# Design review: an antibody Fv against a DUF4426 protein

The target is a DUF4426 domain-containing protein from an unclassified Marinobacterium.

Target sequence: MKKQVTASLFAGSLALVSIGVWAEDCKVKTYVSASEELSEHVADLYGFERKPSLGYLTITCVDPVTFGSYQFEDPKVRVSGSTGDVVLEMREFYEGMRIMYTANFPFTHGEVTRFSVVTDLKETDAQLNHQFEQRLFNR

Starting Fv, with heavy (HC) and light (LC) chains each numbered sequentially: VH: EVQLVESGGNLVQPGGSLRLSCEVSGFTVSDYYMSWVRQAPGQGLEWLSIIMKSGVIQYAESVKDRFTISRPDSKNTLYLQMNSLRAEDTGTYFCARDFVRTPGLMDVWGQGTTVTVSS VL: DIQMTQSPSSLSASVGDRVTITCQASQDIDKYLNWYQQKPGKAPKLLIYGASNLQTGVSSKFSGSGSGTHFTLTISSLQPEDIATYYCQQYESTPLSFGGGTKVEIK

All structures and binding effects described here are computed, and none has been measured.

## HC F99→R and LC L96→R

Here's the takeaway for HC F99→R with LC L96→R: predicted binding deteriorates sharply. In the starting design, HC F99 in CDR-H3 rests against target T66, and LC L96 in CDR-L3 lies against target M97. The mutant has no reliably modelled bound position. Both edits put a charge where a nonpolar side chain meets an uncharged partner, so the cost of burying arginine is a plausible cause, though neither edit can be blamed individually. The starting Fv remains the working design.

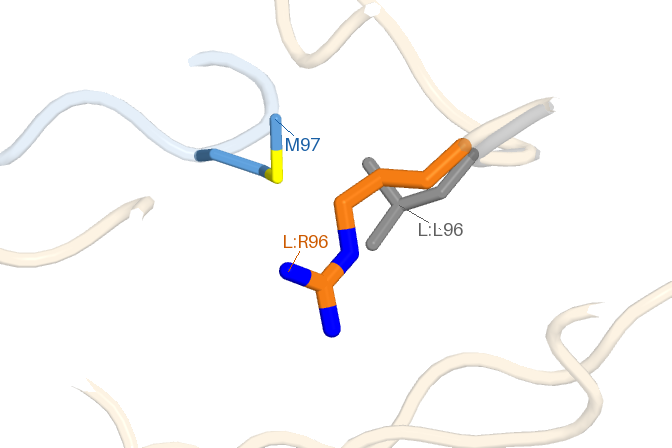
LC L96→R near target M97, with the mutant laid onto the earlier design's pose, the old side chain in gray, the new in orange and the target's residues in blue. In every panel, a dashed line is a polar contact in that particular model; the text follows the consensus of the predictions, so the two can differ.

## HC L105→S, LC K31→N and LC Y32→D

The mutant carrying HC L105→S, LC K31→N and LC Y32→D is predicted to associate far less readily than the working design. Before the edits, HC L105 in CDR-H3 contacts target T66, while LC K31 and Y32 in CDR-L1 lean on target F67. No trustworthy complex emerges afterward. The replacements are all smaller and polar, and probably leave this target loop poorly covered. The edits are dropped.

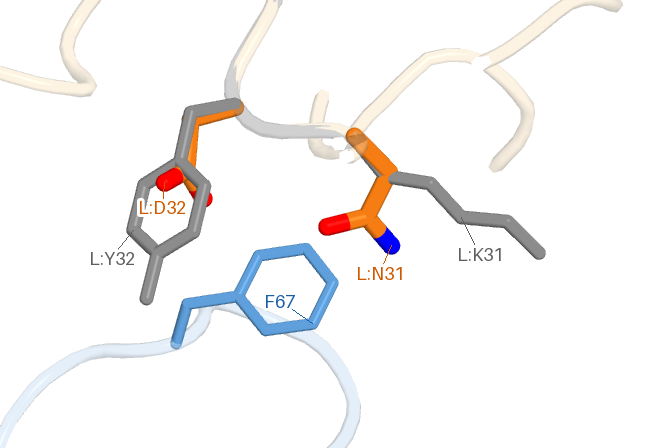
LC Y32→D and K31→N beside target F67, with the mutant laid onto the earlier design's pose.

## HC R101→Y

After HC R101→Y, the binder is expected to show a large loss in affinity relative to the working design. This CDR-H3 arginine forms a salt bridge with target D63, makes a backbone-to-backbone hydrogen bond with target S69 and lies against target Y70. With tyrosine, the docking becomes uncertain. A rigid, neutral ring cannot supply the salt bridge and may also disturb the backbone pairing. Arginine stays.

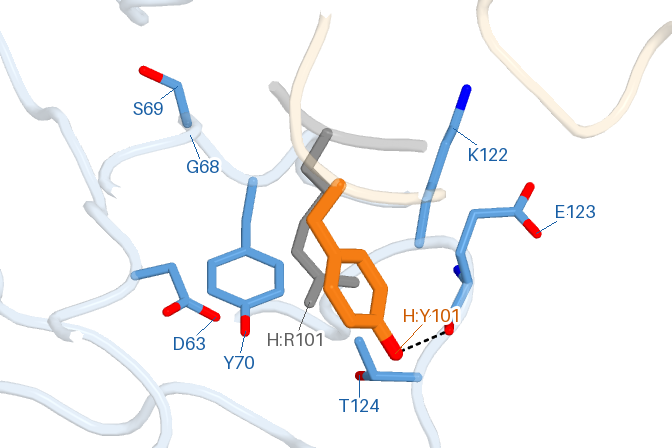
HC R101→Y among target D63, S69, Y70 and E123.

## LC G50→W

For LC G50→W, the takeaway is that computed binding deteriorates severely. LC G50 in CDR-L2 only grazes target V65 and F67, and the tryptophan mutant cannot be placed on the target with confidence. A light contact does not guarantee spare room: the indole may crowd the target loop or the binder's own neighboring residues. The working design keeps glycine.

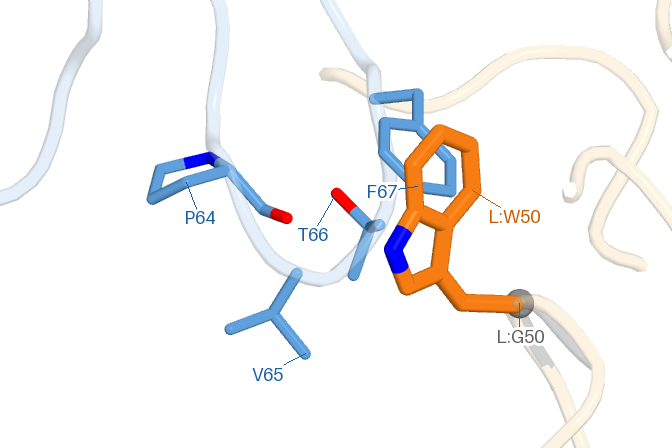
LC G50→W beside target P64 through F67, with the mutant laid onto the earlier design's pose.

## HC R101→N and LC S93→E

With HC R101→N and LC S93→E, the Fv is modelled to associate less readily than the working design. Asparagine lacks the charge and reach that HC R101 uses at target D63 and Y70. LC S93 in CDR-L3 just brushes target M97, which offers glutamate no complementary charge. The mutant's contacts are unresolved, so either edit could contribute, and neither is kept.

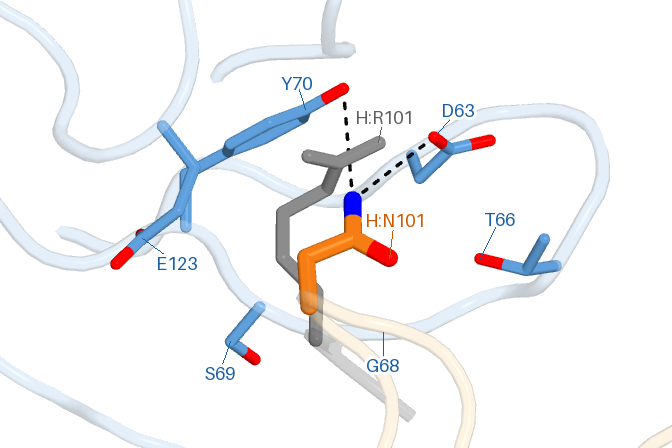
HC R101→N with target D63, T66, S69 and Y70.

## HC R101→N alone

Following HC R101→N alone, predicted affinity falls below that of the working design. The bound arrangement is again uncertain, but this edit is evidently enough to cause a loss without LC S93→E. Since both a large aromatic and a small amide fare worse here, the position seems to favor arginine's long, flexible, positively charged side chain. The edit is set aside.

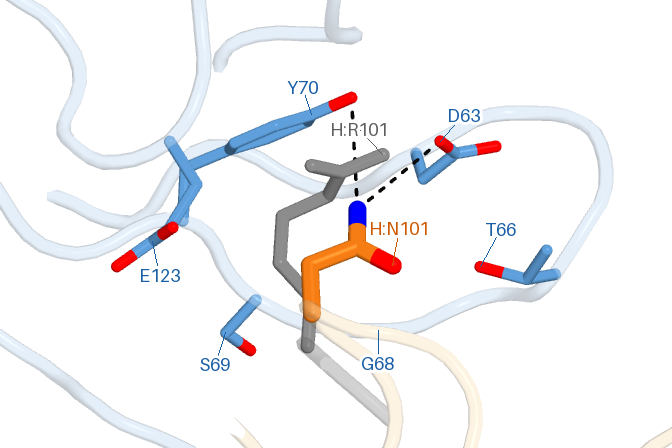
HC R101→N near target D63, G68, S69 and Y70.

## HC R101→N, LC N53→K and LC Y91→F

The upshot of combining HC R101→N, LC N53→K and LC Y91→F is that modelled binding weakens. In the working design, LC N53 in CDR-L2 touches target V65, and LC Y91 in CDR-L3 hydrogen bonds to the backbone of target T66. Phenylalanine has no hydroxyl to offer such a bond. No dependable complex is obtained, and the LC edits do not make up for the missing arginine, although their separate effects are unknown. All three are discarded.

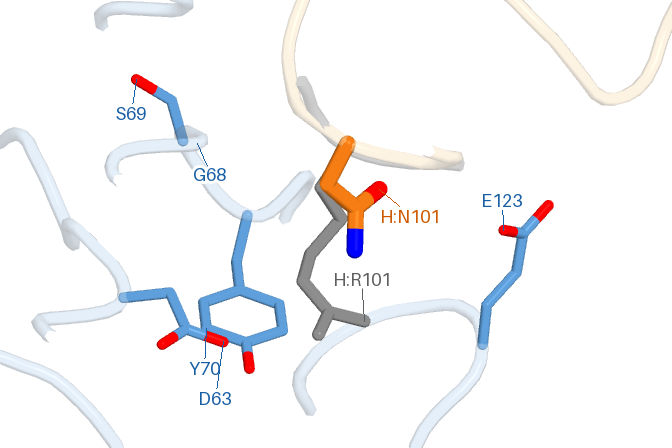
HC R101→N alongside target D63, S69, Y70 and E123.

## HC F99→M

The HC F99→M mutant is predicted to associate more readily than the working design. Phenylalanine sits firmly against target T66, whereas methionine only skims it, so the contacts do not explain the gain. A flexible, still nonpolar side chain may let CDR-H3 settle more comfortably, without the charge that arginine brings to this position in the earlier pair. HC M99 enters the working design.

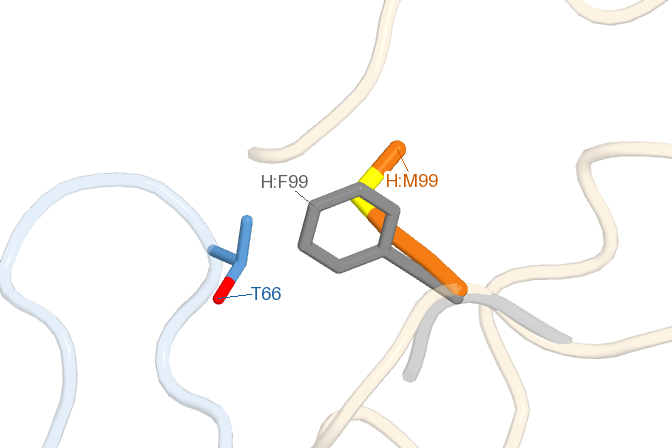
HC F99→M next to target T66.

## HC Y33→N, LC Y32→F and LC G50→R

After HC Y33→N, LC Y32→F and LC G50→R, the binder is expected to lose a great deal of affinity relative to the working design. Beforehand, HC Y33 in CDR-H1 has marginal contact with target Y94 and I99, LC Y32 presses on target F67, and LC G50 lies just within reach of target V65 and F67. The mutant finds no convincing placement. Crowding at LC position 50 would fit both this result and the tryptophan one, but the other edits may share the blame. None is carried forward.

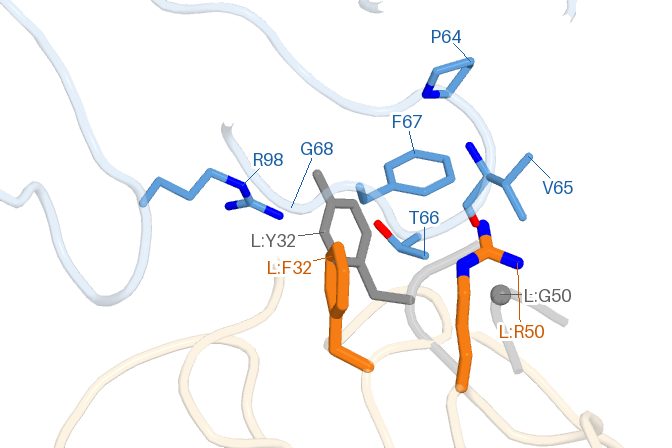
LC Y32→F and G50→R with target P64 through G68 and R98.

## HC R101→Y and HC L105→S

Here's the takeaway for HC R101→Y with HC L105→S: predicted binding deteriorates steeply. The edits remove both the arginine that engages target D63, S69 and Y70 and the leucine that covers target T66, and the new contacts cannot be assigned. HC R101→Y already produces a large predicted loss alone, so this mutant says little about the serine. The working design is unchanged.

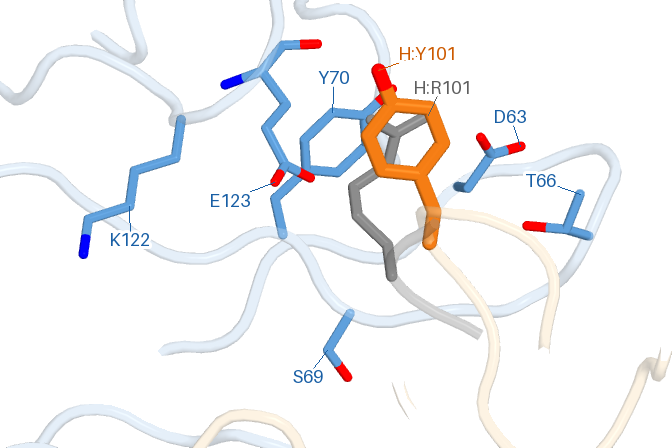
HC R101→Y near target D63, S69 and Y70, with the mutant laid onto the earlier design's pose.

## HC D31→S and HC Q58→F

Carrying HC D31→S and HC Q58→F, the Fv is computed to associate more readily than the working design. HC D31 in CDR-H1 makes glancing contact with target E123, while serine has no persistent target partner. In CDR-H2, HC Q58 scarcely reaches target G96, but phenylalanine settles against it.

Glycine leaves its backbone accessible, which can suit a flat ring, and removing an acid near target E123 may ease repulsion. Either effect could account for the gain. Both edits join the working design.

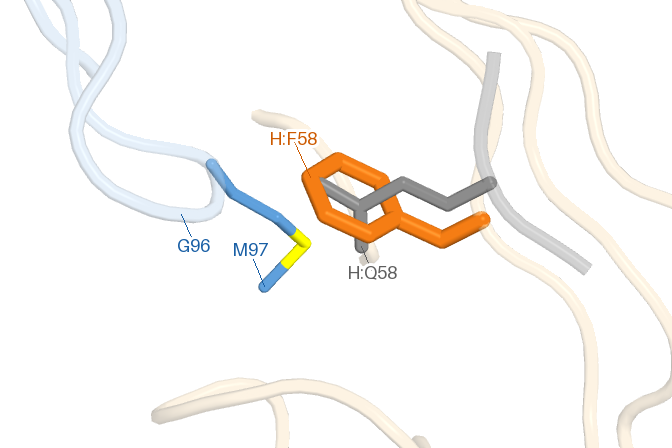
HC Q58→F beside target G96 and M97.

## HC Y33→I, HC M52→W and HC P103→A

After HC Y33→I, HC M52→W and HC P103→A, the binder shows a predicted gain in affinity over the working design. HC M52 in CDR-H2 contacts target Y94 and M97. Tryptophan keeps those partners, extends to target R98 and I99, and hydrogen bonds to the backbone of target G96. HC I33 gives up the tyrosine's faint contact with target I99, while HC A103 in CDR-H3 meets target M97 as proline does.

Nearby, HC I50 gains contact with target M97, and HC V56 and F58 with target Y94, although LC N53 loses its hold on target V65. The broad indole, with its hydrogen bond donor, appears well suited to this patch, and the smaller residues at HC 33 and 103 may make room for it. Credit belongs to the set, and all three edits are kept.

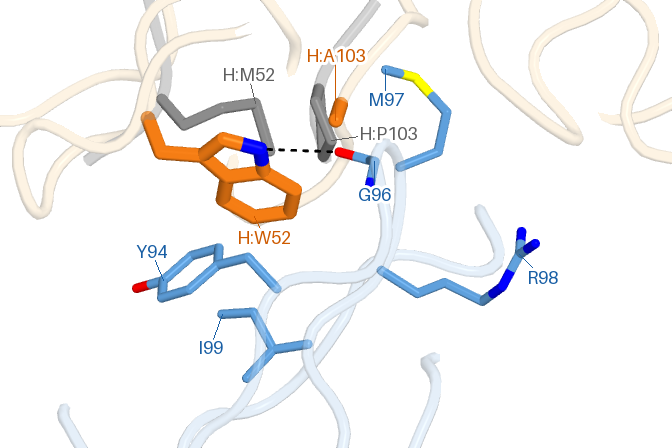
HC M52→W and P103→A with target Y94 and G96 through I99.

## HC V56→F and LC S93→T

The result of HC V56→F with LC S93→T is that computed binding deteriorates. Phenylalanine in CDR-H2 contacts target Y94 just as valine does, and LC T93 only brushes target G96 and M97, adding little to serine's slight touch on the latter. Meanwhile, HC W52 loses its hydrogen bond to target G96, HC I50 its packing with target M97, and HC F58 its packing with target Y94. The larger ring may shift the fit of CDR-H2, though its effect is not isolated. Neither edit is retained.

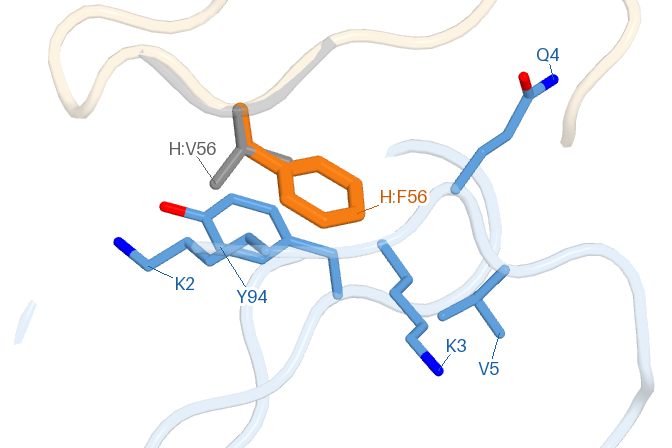
HC V56→F with target Y94 and K2 through V5, with the old binder laid onto the new pose.

## LC K31→G, LC E92→Y and LC T94→S

The mutant with LC K31→G, LC E92→Y and LC T94→S is expected to associate about as readily as the working design. LC G31 retains only a trace of lysine's contact with target F67, and LC S94 in CDR-L3 sits more loosely than threonine against target G96 and M97. LC Y92 preserves the backbone hydrogen bond to target R98 but trades glutamate's salt bridge for packing against that arginine. LC N53 also regains target V65. The gains and losses may cancel, and the working design stays as it is.

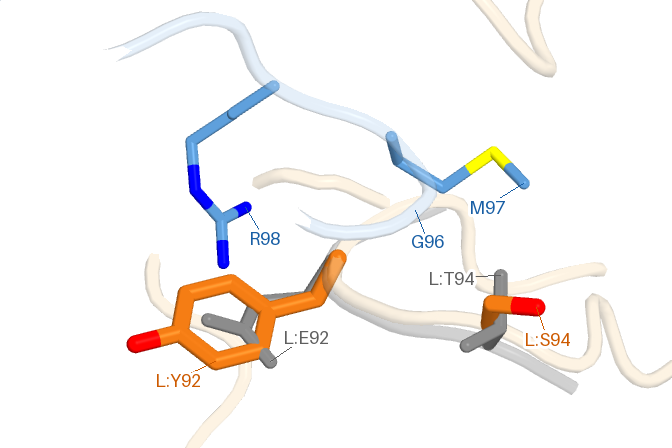
LC E92→Y and T94→S near target G96, M97 and R98.

## The combined edits

The best design carries HC D31→S, Y33→I, M52→W, Q58→F, F99→M and P103→A, with the LC unchanged. It is predicted to bind far better than the starting Fv, and its interface is modelled with confidence.

Final sequence: VH: EVQLVESGGNLVQPGGSLRLSCEVSGFTVSSYIMSWVRQAPGQGLEWLSIIWKSGVIFYAESVKDRFTISRPDSKNTLYLQMNSLRAEDTGTYFCARDMVRTAGLMDVWGQGTTVTVSS VL: DIQMTQSPSSLSASVGDRVTITCQASQDIDKYLNWYQQKPGKAPKLLIYGASNLQTGVSSKFSGSGSGTHFTLTISSLQPEDIATYYCQQYESTPLSFGGGTKVEIK

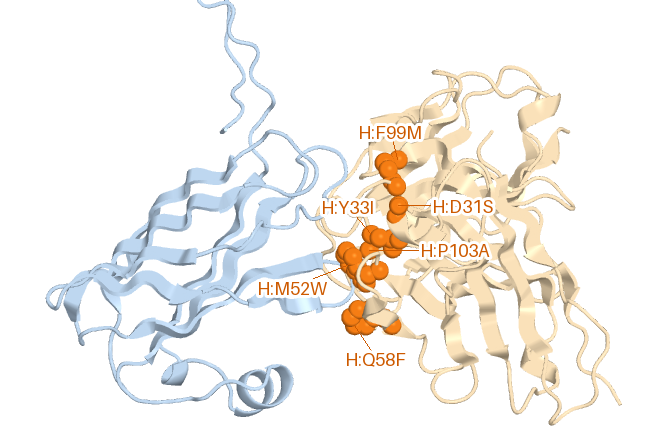
The whole final complex, with the target in pale blue, the binder in pale orange and side chains that differ from the start as orange spheres.

## What this target wants from a binder

Along the target loop from T66 to Y70, the predictions favor close packing supported by hydrogen bonds. HC M99, HC L105 and LC Y49 surround target T66, HC T102 and LC Y91 hydrogen bond to it, and LC Y32 and Y91 give target F67 aromatic partners. Methionine is preferred to phenylalanine at HC 99. At HC 101, arginine is preferred to tyrosine or asparagine. It lies along target G68 to Y70 and pairs with the backbone of target S69, but its initial salt bridge to target D63 is not seen in the final model, so charge may be only part of its value.

Around target Y94 to I99, the favored combination is aromatic HC W52 and F58 with compact nonpolar neighbors at HC 33, 50, 56 and 103, plus LC L96 against target M97. HC K53 and LC E92 form salt bridges with target E123 and R98 respectively, although LC 92, 31 and 94 can change together at little predicted cost.

The predictions argue against bulk at LC 50 and against replacing HC R101. On the weaker evidence of grouped edits, they also disfavor arginine at HC 99 and LC 96, small polar residues at HC 105 and LC 32, and a large ring at HC 56.